# Nanobody contacts with a PWWP domain-containing protein

The target was a PWWP domain-containing protein from Pancrustacea.

Target sequence: MTEGYKLGDLVWAKMKGFSPWPGRVSIPTPELKHPKKGMSVQCIYFFGTNNYAWIEEHNIKPYQEHKEQLIKSSKSAAFKEACNQIEDYIVHPEVR

Starting nanobody, numbered sequentially rather than by an antibody scheme: QVQLQESGGGLVQAGGSLRLSCAASGSGVKLNSMGWYRQAPGKQRELVAVIFGSLTNYADSVKGRFTISRDNAKNTVYLQMDSLRPEDTAVYYCNAISYEYRPKEYWGQGTQVTVSS

Structure prediction before any mutation:
């Protein structure tokens, strides 16, 4: 049984109608509501979009373990840019 | 409670155009994504188009012919359908999802689009 996700974890997150999308577990923006205690959701920042959403944990997968298959999920320019951004993030960790 | 109201359906000849609208009303829940699905007789409901912020996705069968757009101030999503074909005949359903803390999905009642040859 997985212990869950931690702040900063890199993931693929699934929204209805889109391919699994590269994201990061994040602190919610002030505009987002806080989930009720006991809900199995994570706040996800979606690379390439500047969008945040609460995503159910069963729609989230660890980034590195699933990269080989999921990086091929879409040919769209937006998806490719999002993948470039998460790869840049991995190589250029925030220092400030 | 969120209510989705579709409009703009009807009968059109092949090659023609229609614009569908879907207005969301209700509890003030933020609708993070909005989109359109369709169901032809004897077939399963299928994605047509979806919009999430500036991000869009389309079924391959409608790319280049259909355009989804959204007016956030009116909480309304549109589907511009150009170069319509008889195989586009279906009931078109508005879909919306709130991801504010627990994903919640909402559906409209559907609007009929009929494309005559």
């Amino acid at each position: 049984m997985t212990e869950g996700y931690k702040l900063g974890d890199l993931v693929w997150a699934k929204m209805k109608g889109f391919s699994p999308w590269p994201g990061r577990v994040s602190i919610p923006t002030p505009e987002l509501k806080h989930p009720k205690k006991g809900m199995s959701v994570q706040c996800i920042y979606f690379f390439g979009t500047n969008n945040y959403a609460w995503i159910e944990e069963h729609n989230i997968k660890p980034y590195q373990e699933h990269k080989e298959q999921l990086i091929k999920s879409s040919k769209s320019a937006a998806f490719k840019e999002a993948c470039n951004q998460i790869e840049d993030y991995i190589v250029h960790p925030e220092v400030r | 409670q969120v209510q989705l109201q579709e409009s703009g359906g009807g009968l059109v000849q092949a090659g023609g155009s229609l614009r569908l609208s879907c207005a969301a009303s209700g509890s003030g829940v933020k609708l993070n994504s909005m989109g359109w699905y369709r169901q032809a007789p004897g077939k399963q409901r299928e994605l047509v188009a979806v919009i999430f912020g500036s991000l869009t996705n389309y079924a391959d069968s409608v790319k280049g012919r259909f355009t989804i757009s959204r007016d956030n101030a009116k909480n309304t999503v549109y589907l511009q359908m150009d170069s319509l074909r008889p195989e586009d005949t279906a009931v078109y359903y508005c879909n919306a999802i709130s991801y504010e803390y627990r994903p919640k999905e909402y559906w409209g009642q559907g609007t009929q689009v009929t494309v005559s040859s």

All structures and effects on binding were computed predictions, not measurements.

## CDR3 near target Met39 and Glu56

With p.Arg102Gly in CDR3, the predicted grip on the target neither tightened nor loosened. Arg102 had rested against target Met39, whereas glycine only grazed Pro35, Met39 and Trp54. The long side chain apparently contributed little. The starting design remained the reference, the best design so far.

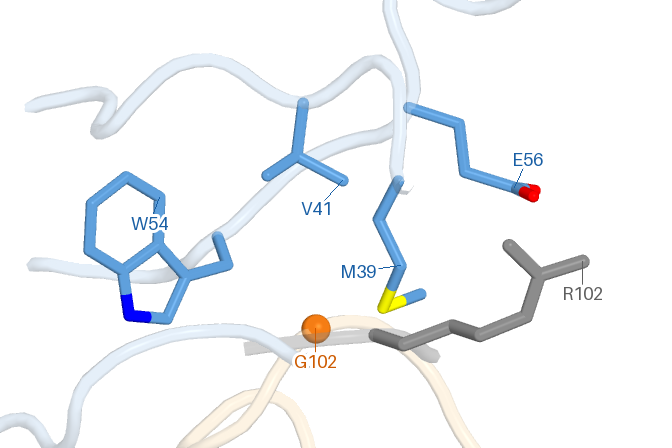
p.Arg102Gly near target Met39 and Trp54, with the old side chain gray, the new one orange and target residues blue. Only one of the repeated predictions is pictured each time, with dashes for its possible hydrogen bonds; the description keeps to bonds found in a majority of the models.

In this binder, p.Pro103Trp reduced predicted binding and was dropped. CDR3 Pro103 had packed against target Glu56, which tryptophan hardly reached. Binder Leu55 gained target Thr49, but the backbone of binder Glu100 lost its hydrogen bond to target Trp54. Proline restricts the backbone and may have helped shape this loop.

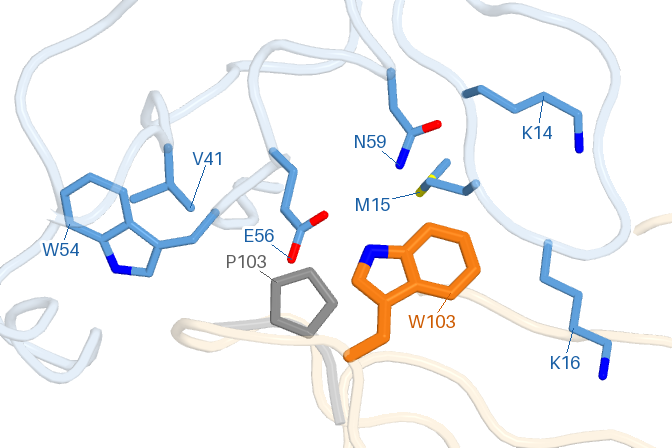
p.Pro103Trp near target Trp54 and Glu56.

## CDR2 and CDR3 across the target's loops and strands

When we introduced p.Val50Phe in CDR2, we saw far looser predicted binding. Val50 had sat against target Gly17 and Phe18, while the candidate had no reliable pose and was discarded. A compact side chain close to the target's backbone may have left no room for a ring.

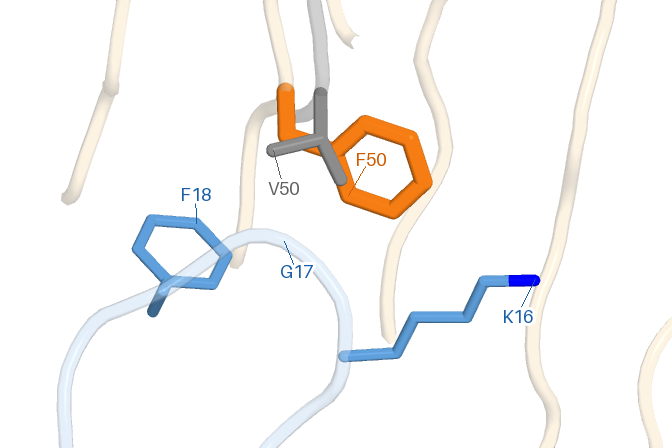
p.Val50Phe near target Gly17 and Phe18.

Pairing p.Leu55Tyr with p.Tyr99Trp sent predicted binding far below the reference. CDR2 Leu55 had touched target Phe18 and Trp21. CDR3 Tyr99 had packed against target Met15, Ala53 and Ile55 and made a backbone hydrogen bond with Trp54. The candidate could not be placed with confidence, and either enlargement might have been responsible. Neither was kept.

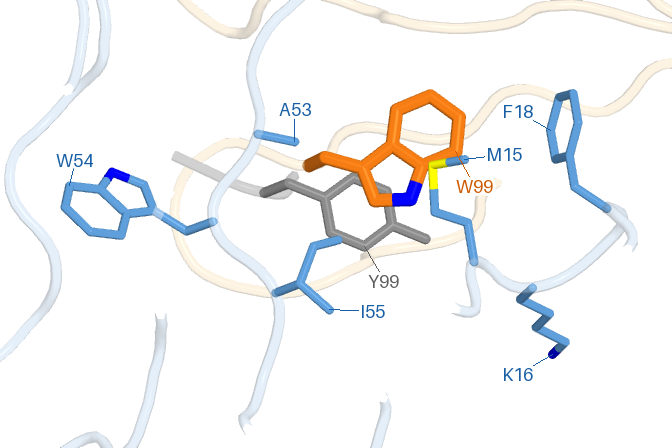
p.Tyr99Trp near target Met15, Ala53, Trp54 and Ile55.

We evaluated p.Asn57Leu with p.Tyr101Ile. This candidate was predicted to bind far more weakly than the reference and was rejected. CDR2 Asn57 had touched target Phe18 and hydrogen-bonded to the Gly17 backbone, a bond that leucine's side chain cannot make. CDR3 Tyr101 had lain along target Lys33, His34 and Pro35. No dependable pose emerged, and the two effects could not be separated.

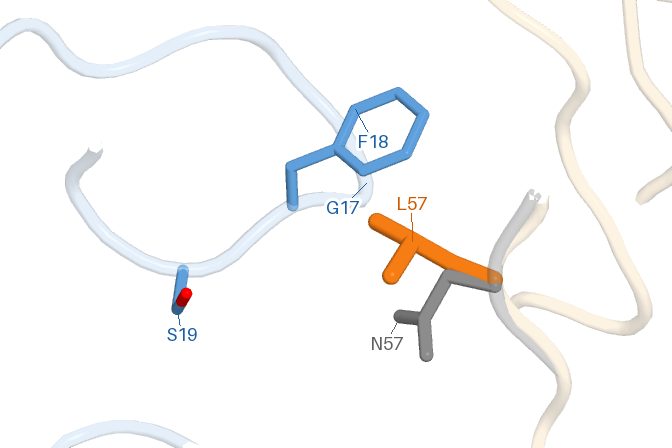
p.Asn57Leu, laid onto the earlier design's pose, near target Gly17 and Phe18.

With p.Tyr99Leu and p.Tyr101Arg, the predicted grip loosened greatly, so both were discarded. The candidate's placement was uncertain. Leucine may have filled the space by target Met15, Ala53 and Ile55 poorly, or arginine may have brought an unwelcome positive charge near target Lys33.

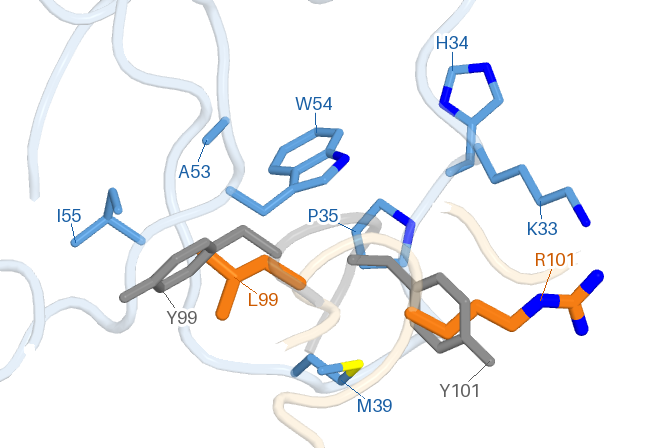
p.Tyr99Leu and p.Tyr101Arg near target Lys33, Pro35, Ala53 and Ile55.

In this binder, p.Leu55Tyr with p.Tyr101Trp sharply reduced predicted binding, and the reference stood. Larger rings now replaced the side chains that had met target Phe18 and Trp21, and Lys33 to Pro35, and no trustworthy pose resulted. Tyr55 had appeared in two unfavorable pairs, which made it suspect without isolating its effect.

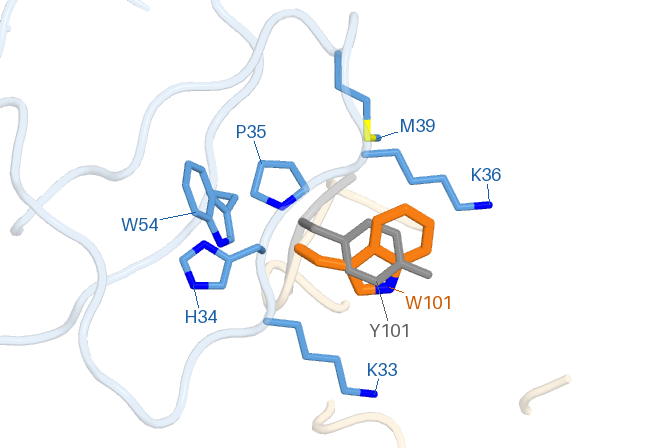
p.Tyr101Trp near target Lys33, His34 and Pro35.

When we introduced p.Tyr101Glu alone, we saw tighter predicted binding, and this candidate became the reference. Tyrosine had touched target Lys33, His34 and Pro35, while glutamate kept only Pro35, so extra packing did not explain the gain. A negative charge plausibly suited a target loop carrying Lys33 and Lys36, although no salt bridge appeared.

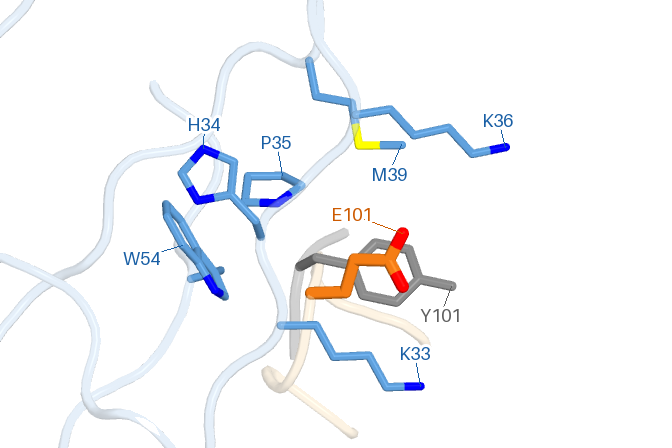
p.Tyr101Glu near target Lys33, Pro35 and Lys36.

Adding p.Glu100Leu to CDR3 moved predicted binding up again, and it was carried forward alongside Glu101. In the reference, the Glu100 backbone had hydrogen-bonded to that of target Lys33. Leucine kept this bond, added a backbone hydrogen bond to target Trp54 and packed against Leu32. A nonpolar side chain probably helped seat the loop between these two stretches of the target.

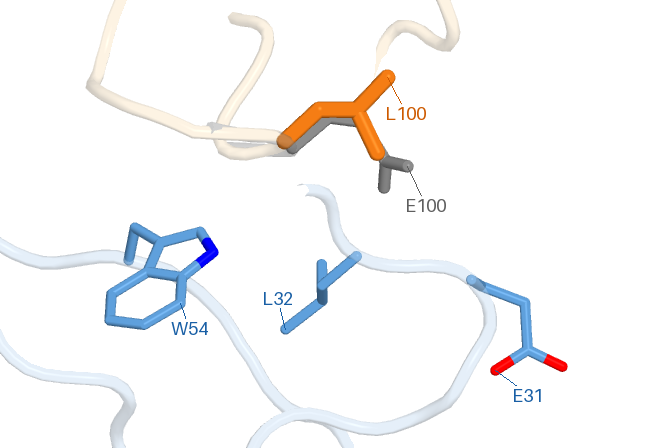
p.Glu100Leu near target Leu32 and Trp54.

## Around the target's Met15 to Phe18 loop

We evaluated p.Val50Pro in CDR2. It was predicted to bind far more weakly than the reference and was dropped. Like valine, proline touched target Gly17 and Phe18, and binder Leu55 gained target Thr49, so the contacts did not explain the loss. Proline may have strained the binder's backbone. Neither it nor phenylalanine had reproduced valine's fit.

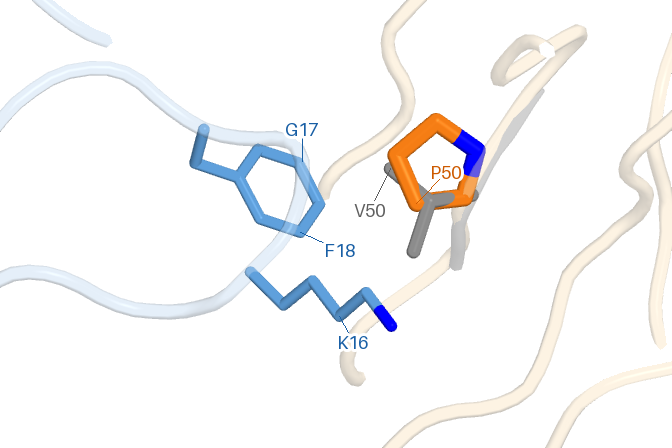
p.Val50Pro near target Gly17 and Phe18.

With p.Ile97Glu in CDR3, the predicted grip loosened greatly, and the replacement was rejected. Both residues packed against target Lys16, but glutamate formed no salt bridge with it. Binder Tyr99 lost target Met15, Ala53 and its backbone bond with Trp54. Binder Asn32 bonded to the Trp54 backbone instead, while Phe52 gained target Ala53 and Leu55 gained Thr49. A charge at this nonpolar position seemed to have unsettled CDR3.

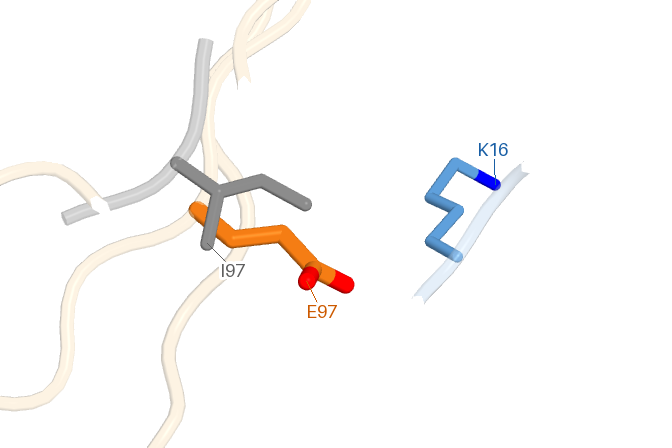
p.Ile97Glu beside target Lys16.

In this binder, p.Phe52Trp with p.Ile97Val boosted predicted binding, and both entered the reference. In CDR2, tryptophan met the same target residues as phenylalanine: Met15, Phe18 and Asn51. Valine kept isoleucine's contact with target Lys16, which binder Asn95 now touched as well. A broader ring or a snugger fit around the lysine could have helped, but neither replacement was tested alone.

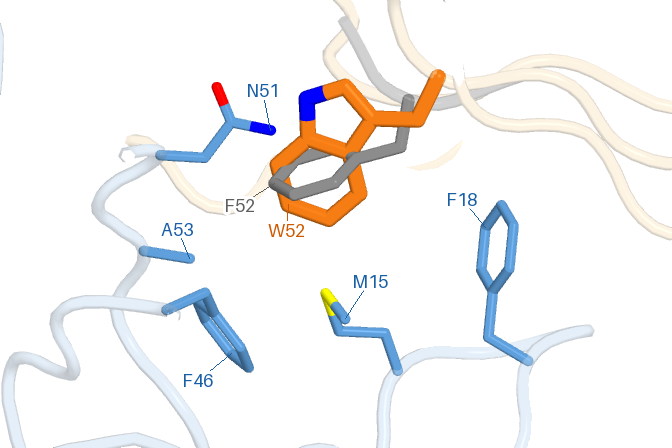
p.Phe52Trp near target Met15, Phe18 and Asn51.

## CDR3 and CDR1 by the target's Glu31 to Met39 stretch

When we introduced p.Arg102Met, we saw steady predicted binding, and arginine stayed. Methionine kept the contact with target Met39 and added Val41 and Glu56, without apparent benefit. Together with the glycine candidate, this suggested a tolerant position.

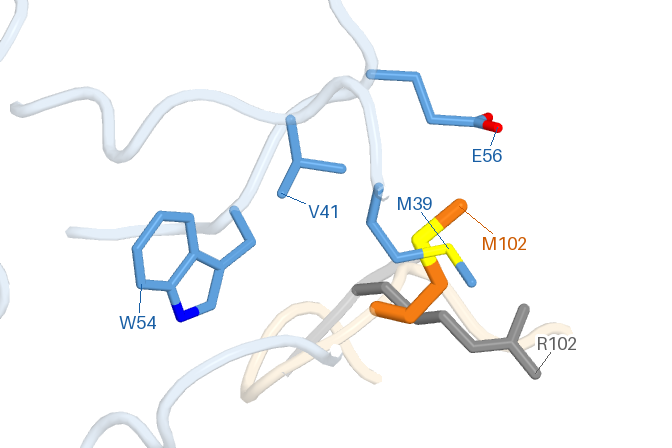
p.Arg102Met near target Met39, Val41 and Glu56.

Placing p.Lys30His in CDR1 left predicted binding flat, so the reference was unchanged. Lys30 had only brushed target Glu31, and histidine made no lasting contact. The opposite charges were probably too loosely associated to matter.

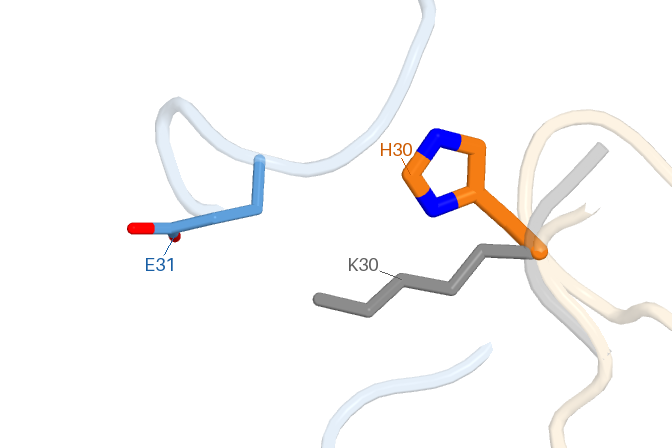
p.Lys30His near target Glu31.

## The side chains facing target Met15

We evaluated p.Tyr99Ile in CDR3. This candidate was predicted to bind far more weakly and was discarded. Tyr99 had packed against target Met15, Ala53 and Ile55 and hydrogen-bonded to the backbones of Lys16 and Trp54. Isoleucine touched only target Leu32. Binder Val97 also lost target Lys16, and Leu100 lost its bond with Lys33, although Trp52 gained target Phe46. Tyrosine's ring and hydroxyl seemed to anchor the loop, consistent with the paired candidates carrying leucine or tryptophan here.

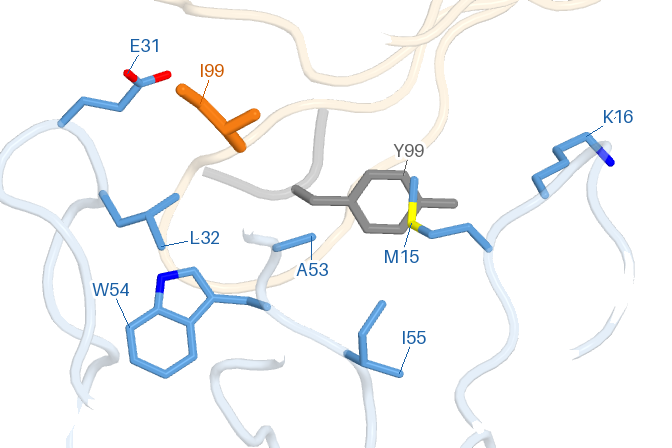
p.Tyr99Ile near target Met15, Lys16, Leu32 and Trp54.

With p.Trp52Leu in CDR2, the predicted grip neither tightened nor loosened, and tryptophan was retained. Leucine kept target Met15 and Phe18 but lost Asn51. Nonpolar cover of the first two apparently sufficed without an aromatic ring.

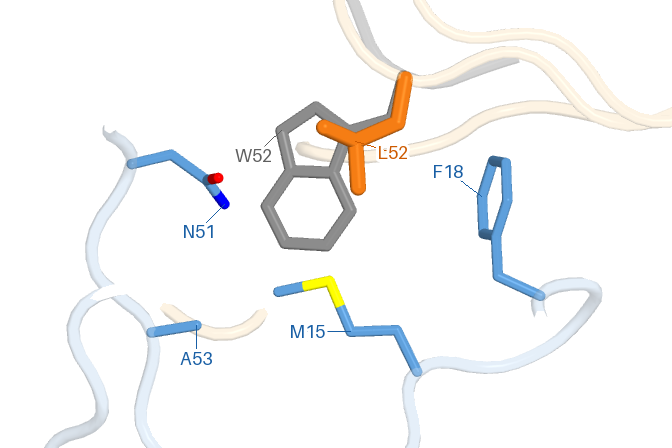
p.Trp52Leu near target Met15, Phe18 and Asn51.

## The whole interface

The best design combined p.Phe52Trp, p.Ile97Val, p.Glu100Leu and p.Tyr101Glu. It had a confidently modelled interface and far better predicted binding than the start.

Final sequence: QVQLQESGGGLVQAGGSLRLSCAASGSGVKLNSMGWYRQAPGKQRELVAVIWGSLTNYADSVKGRFTISRDNAKNTVYLQMDSLRPEDTAVYYCNAVSYLERPKEYWGQGTQVTVSS

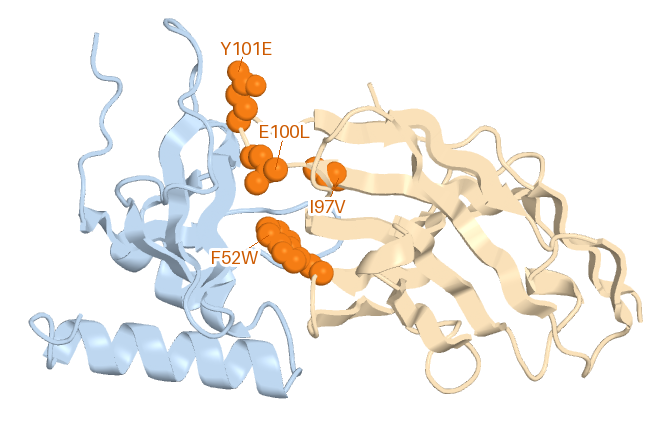
The final complex, with the target pale blue, the binder pale orange and side chains differing from the start as orange spheres.

In CDR3, the predictions favored tyrosine at binder position 99, reaching from target Met15 and Lys16 to the Ala53 to Ile55 strand. Beside it they favored leucine at 100, with its backbone bonded to target Lys33 and Trp54, glutamate at 101 by the lysine-bearing loop, and proline at 103. Target Lys16 suited nonpolar valine or isoleucine at binder position 97. In the final model, binder Glu105 supplied that lysine's salt bridge, and Tyr37, Asn95 and Trp107 packed around it.

In CDR2, the predictions favored compact Val50 against target Gly17 and Phe18, and a sizeable nonpolar side chain at 52 over target Met15 and Phe18. Binder Leu55 and Asn57 appeared worth keeping, though they were changed only in pairs. Positions 30 and 102 tolerated the replacements tried. The changes to avoid were phenylalanine or proline at 50, glutamate at 97, tryptophan at 103 and the loss of Tyr99.